# Mutating a nanobody against a Streptomyces tetratricopeptide repeat protein

Target, a Streptomyces tetratricopeptide repeat protein (possibly one domain of it): METLRGAHDQLLARKDLRMAARVRVAIGAAHDHLGETDEAVRALREGAAALRDEEATHYEAQALVALADIQERAQGDPQEVRAHLERALEIYEAGGSPRAGELRERLTGGDDVTG

Starting nanobody, numbered sequentially along the chain: QVQLVESGGGLVQAGGSLRLSCAASGFSFSRFFVHWYRQAPGKEREWVAAISSSGNIKHYADSVKGRFTISRDNAKNTVYLQMNSLKPEDTAVYYCNVLDYLRPGGAKNYWGQGTQVTVSA

Structure prediction before any mutation:
């Protein structure tokens, strides 16, 4: 954990904002592996926002799916989980990714009438 | 600071049409999905439609599919709901909604004040 935080600070100092955002996502993943759910969610949300600001959309989509997975396991807000997956779907459809199909199925989950 | 303002509601006979607008200030719609919800008297708020940030993805509740069309104009920071073939069951207060899930301190829902749609038999 300390190595990732040090790398993040150095990348910010060098203004490598895209790589700093990717390291922020890695910090979130590390928190998740340690069972530190609130910290994982915070770091992934911040990393996804930074990736979007840098127009690194494929990395943004991956971060949002990871964030949604964590929040579902933690019984987080269903509206927020849906918002993350909707954005990831938008990215994957625009890129022609085969992952779009999996997200469409997950969002429509058979009888999903809430959208 | 953030304000969503719905307009375009009113009284219409069954089979008629209305176009709702939702204009945002202090917030840019262009980064987010925008949703329409409605709430009939004595009922829980229900989801109606959603539109992606670019407008490329549109999704509808089964009860309105084929009759309602969601659209957006990001240059005007506005989202629309075209409602055709209106039924008495569509009577409700209609709300627009955006979830700012990019906030570091936590996601925040923004809601408008609502606009009344009344469909007479």

All structures and binding effects here were computed, not measured.

## R103G

When R103G was modeled, the complex was destabilized relative to the starting design. Binder Arg103, in CDR3, had only grazed target Arg45, yet the glycine variant had no reliable pose. That marginal contact did not explain the loss, though glycine may have loosened the loop or removed a useful charge.

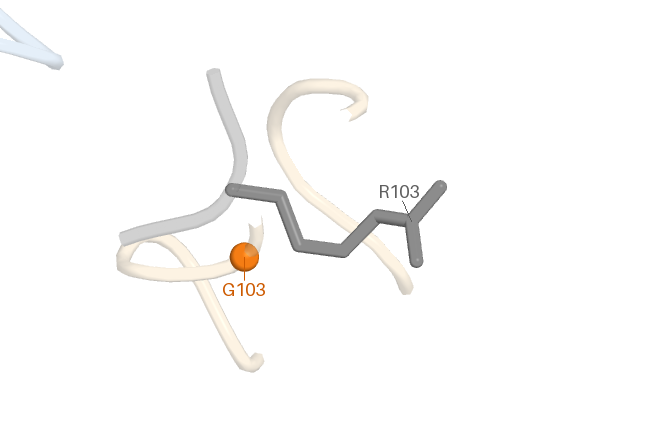
R103G, with the old side chain gray and the new residue orange; target residues, blue in other close-ups, are too distant to appear. Throughout, dashed lines are the polar contacts of just the one model drawn; the text goes by what most predictions agree on, which may be fewer bonds.

## F33Y and S52N

Versus the running best, still the starting design, F33Y with S52N was predicted to bind far worse. In CDR1, Phe33 had rested against target Glu86 and Glu90, while Ser52 in CDR2 hydrogen-bonded to that same Glu90. Both replacements were larger and might have crowded the glutamate, but the variant could not be placed confidently.

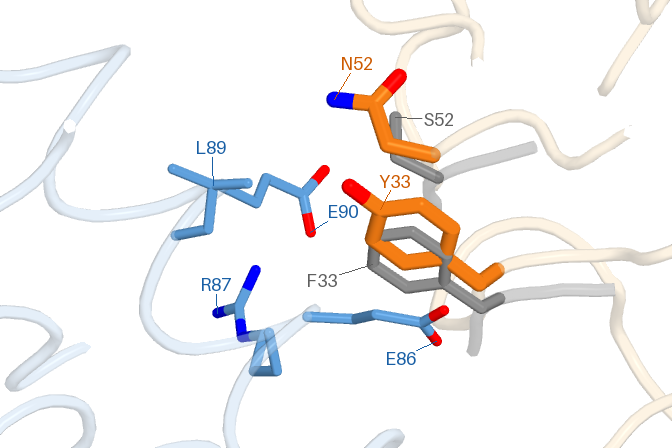
F33Y and S52N beside target Glu86, Arg87, Leu89 and Glu90.

## S52N and R103E

As long as S52N and R103E were included, the binder was expected to underperform the running best by a wide margin. The pair replaced the serine bonded to target Glu90 and reversed a CDR3 charge, leaving no dependable pose. Two large losses now shared S52N, which cast suspicion on it without isolating it.

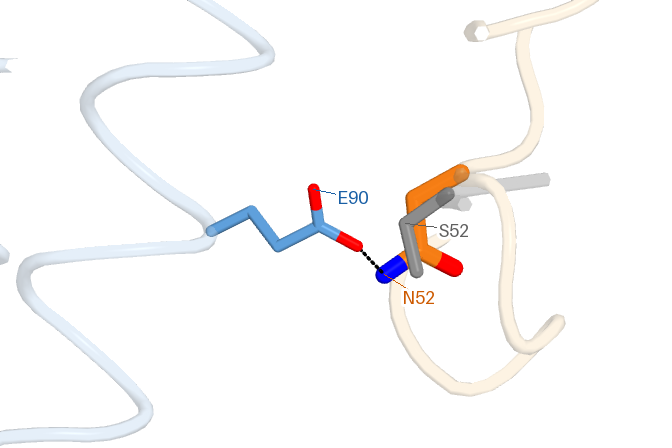
S52N beside target Glu90.

## F33Y and L99V

With F33Y and L99V in place, the target was predicted to be engaged about as well as by the running best. Binder Tyr33 kept its contact with target Glu86 but not Glu90. In CDR3, Val99 traded leucine's contact with target Glu80 for Gln79 and Ala83. Binder Trp111 also reached target Gln79, while binder Ser52 and Ser54 each lost a hydrogen bond to target Glu90. Gains and losses apparently canceled, and neither mutation was kept.

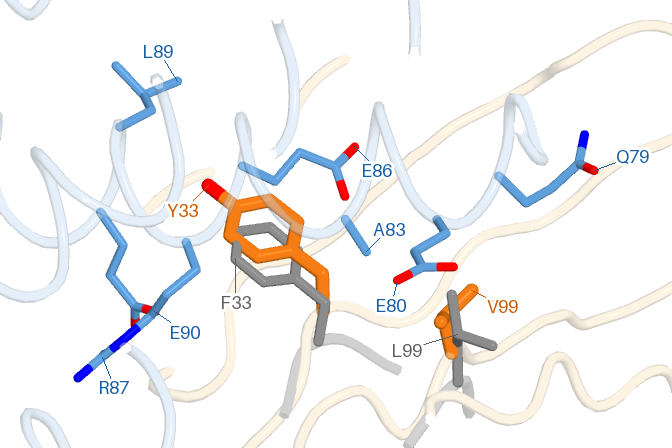
F33Y and L99V near target Gln79, Glu80, Ala83, Glu86 and Glu90.

## R31D and Y101Q

When R31D and Y101Q were modeled, the complex's stability was essentially unaffected. In CDR1, Arg31 had formed a salt bridge with target Asp53 and a backbone hydrogen bond to target Arg52, whereas Asp31 merely brushed the latter. In CDR3, Gln101 gave up tyrosine's hydrogen bond to target Arg52 but bonded to target Arg45, His84 and the Ala83 backbone. These may have compensated, but the pair was not adopted.

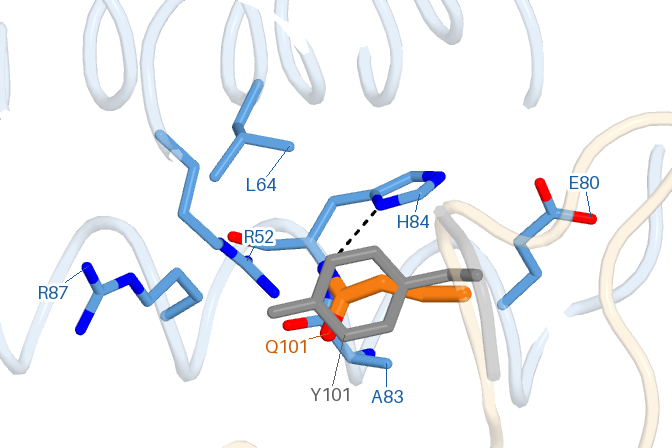
Y101Q near target Arg52, Ala83, His84 and Arg87.

## R103E

Versus the running best, R103E alone was predicted to bind worse. As with glycine, replacing an arginine that hardly reached target Arg45 left the pose uncertain. The contacts offered no explanation, though a positive charge might suit this glutamate-rich site from a distance. The loss was smaller than with S52N added, further implicating that mutation.

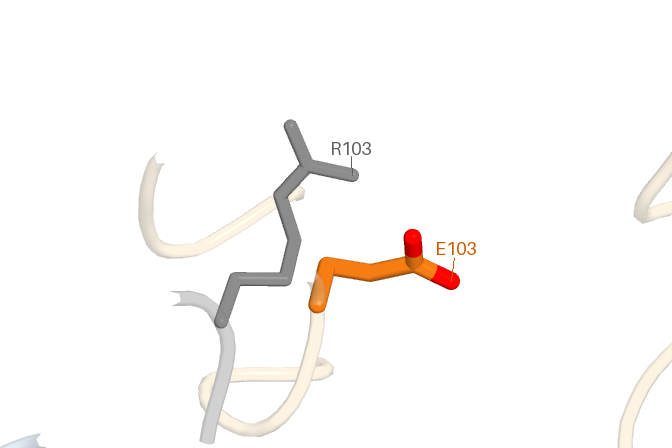
R103E laid onto the earlier design's pose, with no target residue near enough to draw.

## Y101R and A107T

As long as Y101R and A107T were included, the binder was expected to underperform the running best. In CDR3, Tyr101 had bonded to target Arg52 and lain against Ala83 and His84, while binder Ala107 touched target Glu80. No trustworthy pose emerged. Arginine may have been repelled by target Arg52 and Arg87, but the branched threonine could also have been responsible.

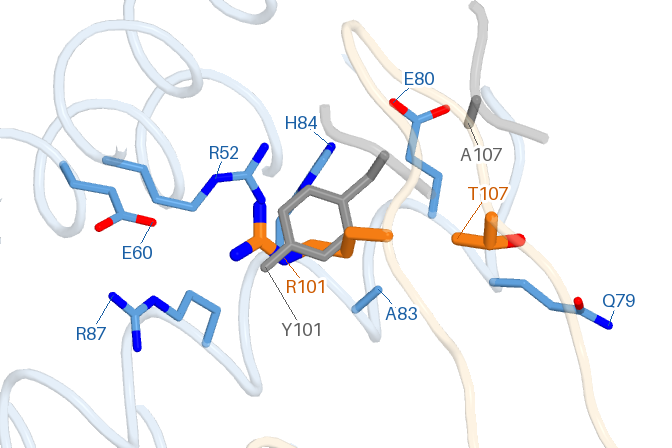
Y101R and A107T near target Arg52, Glu80, Ala83, His84 and Arg87.

## S54Y and I57L

With S54Y and I57L in CDR2, the target was predicted to be engaged better than by the running best. Binder Tyr54 lost serine's side-chain hydrogen bond to target Glu90, kept the backbone one, and lay across target Glu90, Ile91 and Ala94. A ring plausibly covered this partly nonpolar patch better than serine could. Binder Leu57 retained isoleucine's contacts with target Leu89 and Glu90, but not Glu93. Nearby, binder Asn56 gained a hydrogen bond to the target's Glu90 backbone, while binder His35 lost one to target Glu86. Both mutations were carried forward.

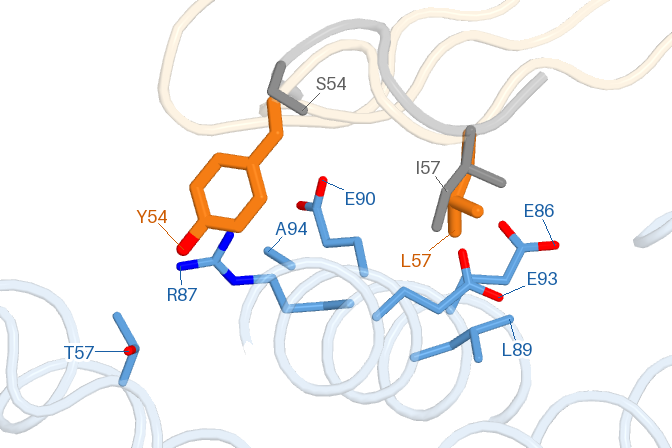
S54Y and I57L near target Leu89, Glu90, Glu93 and Ala94.

## Y54R

When Y54R was modeled on the new running best, the complex was strongly destabilized. Without the ring over target Ile91 and Ala94, no convincing pose remained. A flexible, charged side chain probably suited that patch poorly, especially near target Arg87.

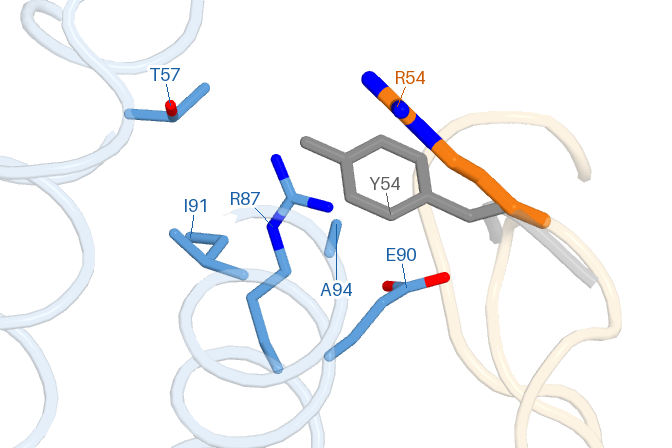
Y54R near target Arg87, Glu90, Ile91 and Ala94.

## A107P

Versus the running best, A107P was predicted to bind better. Where alanine had touched target Glu80, proline leaned on target Arg45, and binder Leu102 gained contacts with target Arg45 and Ala48. Because proline restricts the backbone, it may have held CDR3 in a shape that seated the leucine more fully. The mutation was kept.

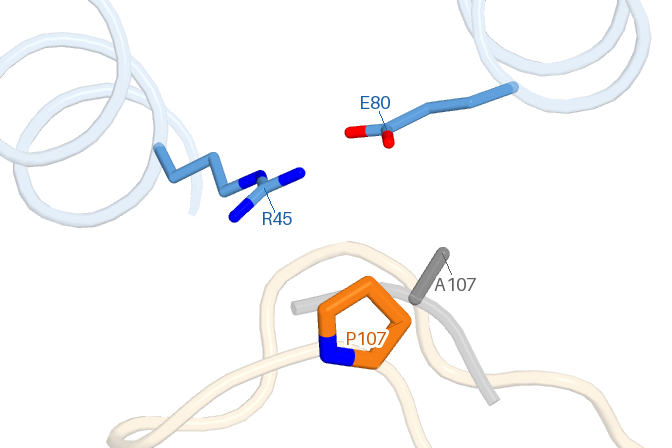
A107P with target Arg45 and Glu80.

## N56K and L102V

As long as N56K and L102V were included, the binder was expected to fall far short of the running best. In that design, CDR2's Asn56 only skimmed target Glu90 and Glu93, but CDR3's Leu102 nestled among target Arg45, Ala48, Ala49, Arg52 and His84. The shorter valine might have underfilled this site, although the variant had no reliable pose and neither mutation was tested alone.

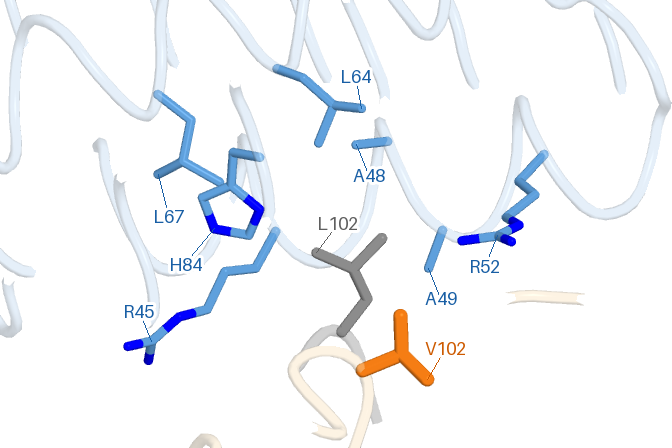
L102V among target Arg45, Ala48, Ala49, Arg52, Leu64 and His84.

## F33H and S53I

With F33H and S53I in place, predicted engagement roughly matched the running best. Binder His33 touched only target Arg87, whereas phenylalanine had also covered Glu86 and Glu90. In CDR2, Ile53 lost serine's hydroxyl bond to target Glu90 but kept the backbone bond and, like binder Tyr54, gained contact with target Arg87. The new packing may have offset the losses, but the pair was dropped.

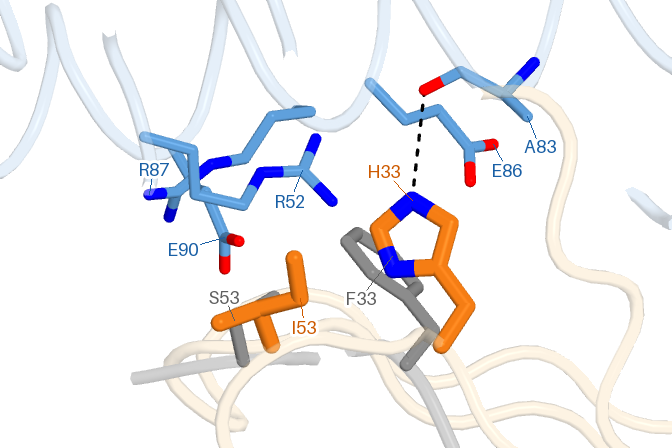
F33H and S53I near target Glu86, Arg87 and Glu90.

## F32S

When F32S was modeled, the complex was about as stable as the running best. In CDR1, Phe32 had rested on target Arg52, while serine found no lasting partner. Binder Ser53 gained a hydrogen bond to target Arg87, and binder Phe33 lost contact with target Glu90. The ring at position 32 seemed dispensable, but it stayed.

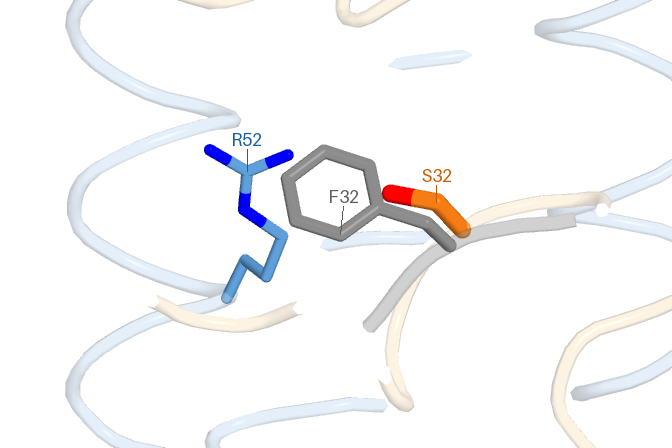
F32S beside target Arg52.

## Y54S

Versus the running best, the reversion Y54S was predicted to bind far worse. Serine recovered its side-chain hydrogen bond to target Glu90 but gave up the packing against Glu90, Ile91 and Ala94. The pose shifted, and binder Leu102 lost target Arg45 and Ala48. Since binder Leu57 was still present, this isolated the tyrosine's importance and suggested that covering the patch was worth more than the extra bond.

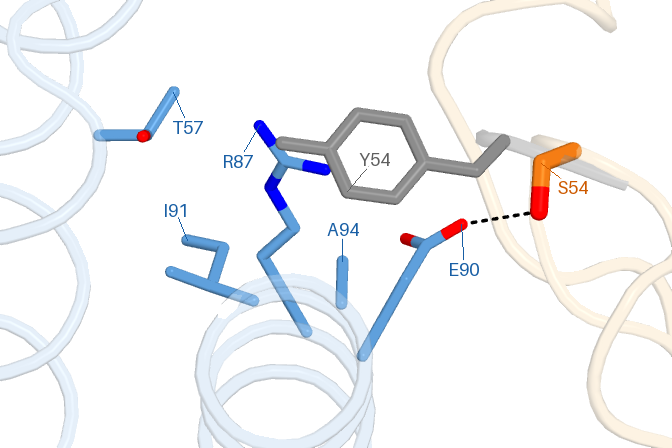
Y54S near target Arg87, Glu90, Ile91 and Ala94.

## N56K and L57N

As long as N56K and L57N were included, the binder was expected to trail the running best. Binder Lys56 went beyond asparagine's light contacts, forming a salt bridge with target Glu93 and a backbone hydrogen bond to Glu90. However, binder Asn57 scarcely reached that glutamate, on which leucine had rested, and binder Phe33 and Ser53 lost interactions with it too. An exposed salt bridge may have been poor compensation for the disturbed packing.

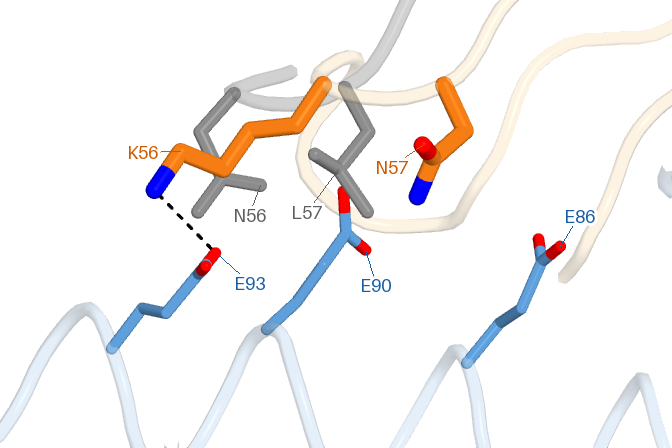
N56K and L57N with target Glu86, Glu90 and Glu93.

## L99F and Y101H

With L99F and Y101H in CDR3, the target was predicted to be engaged far better than by the running best. Binder Leu99 had no stable contact by this stage, whereas Phe99 reached target Gln79, Glu80 and Ala83. Binder Tyr101 had lain against target Glu80, Ala83 and His84. Histidine kept the latter two contacts, added target Arg87, and hydrogen-bonded to target Arg52 and His84. Binder Ser53 also gained a bond to target Arg87.

Phenylalanine plausibly filled space that leucine left open, while the compact imidazole, able to donate and accept hydrogen bonds, suited its polar neighbors. Their contributions could not be separated, and both were kept.

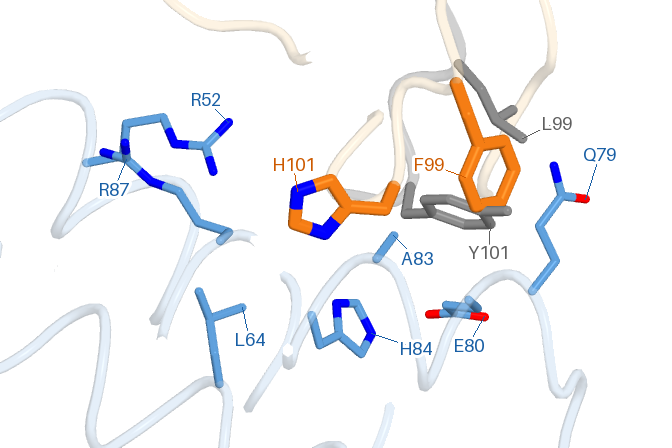
L99F and Y101H among target Arg52, Gln79, Glu80, Ala83, His84 and Arg87.

## S54Y, I57L, L99F, Y101H and A107P together

The overall best design carried these five mutations. Its interface was modeled confidently, and it was predicted to bind far better than the start.

Final sequence: QVQLVESGGGLVQAGGSLRLSCAASGFSFSRFFVHWYRQAPGKEREWVAAISSYGNLKHYADSVKGRFTISRDNAKNTVYLQMNSLKPEDTAVYYCNVFDHLRPGGPKNYWGQGTQVTVSA

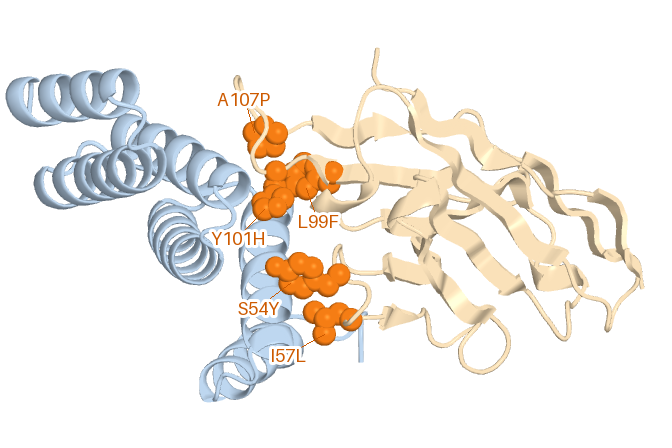
The final complex, with the target pale blue, the binder pale orange and the mutated side chains as orange spheres.

## What this target wants from a binder

The predictions favored a CDR2 gathered around target Glu90, with small hydrogen-bonding serines at binder positions 52 and 53, nonpolar Leu57, and support from CDR1's Phe33. The clearest preference was for binder Tyr54 over target Ile91 and Ala94.

In CDR3, they favored aromatic Phe99 near target Gln79 and Ala83, paired with His101 bonding to target Arg52 and His84. They also favored a leucine at binder position 102 against target Ala48 and Ala49, proline at 107, and keeping Arg103 despite its minimal contact.

The predictions argued against serine or arginine at binder position 54 and glycine or glutamate at 103. S52N, N56K, L57N, Y101R, L102V and A107T also looked risky, though each appeared only alongside another mutation.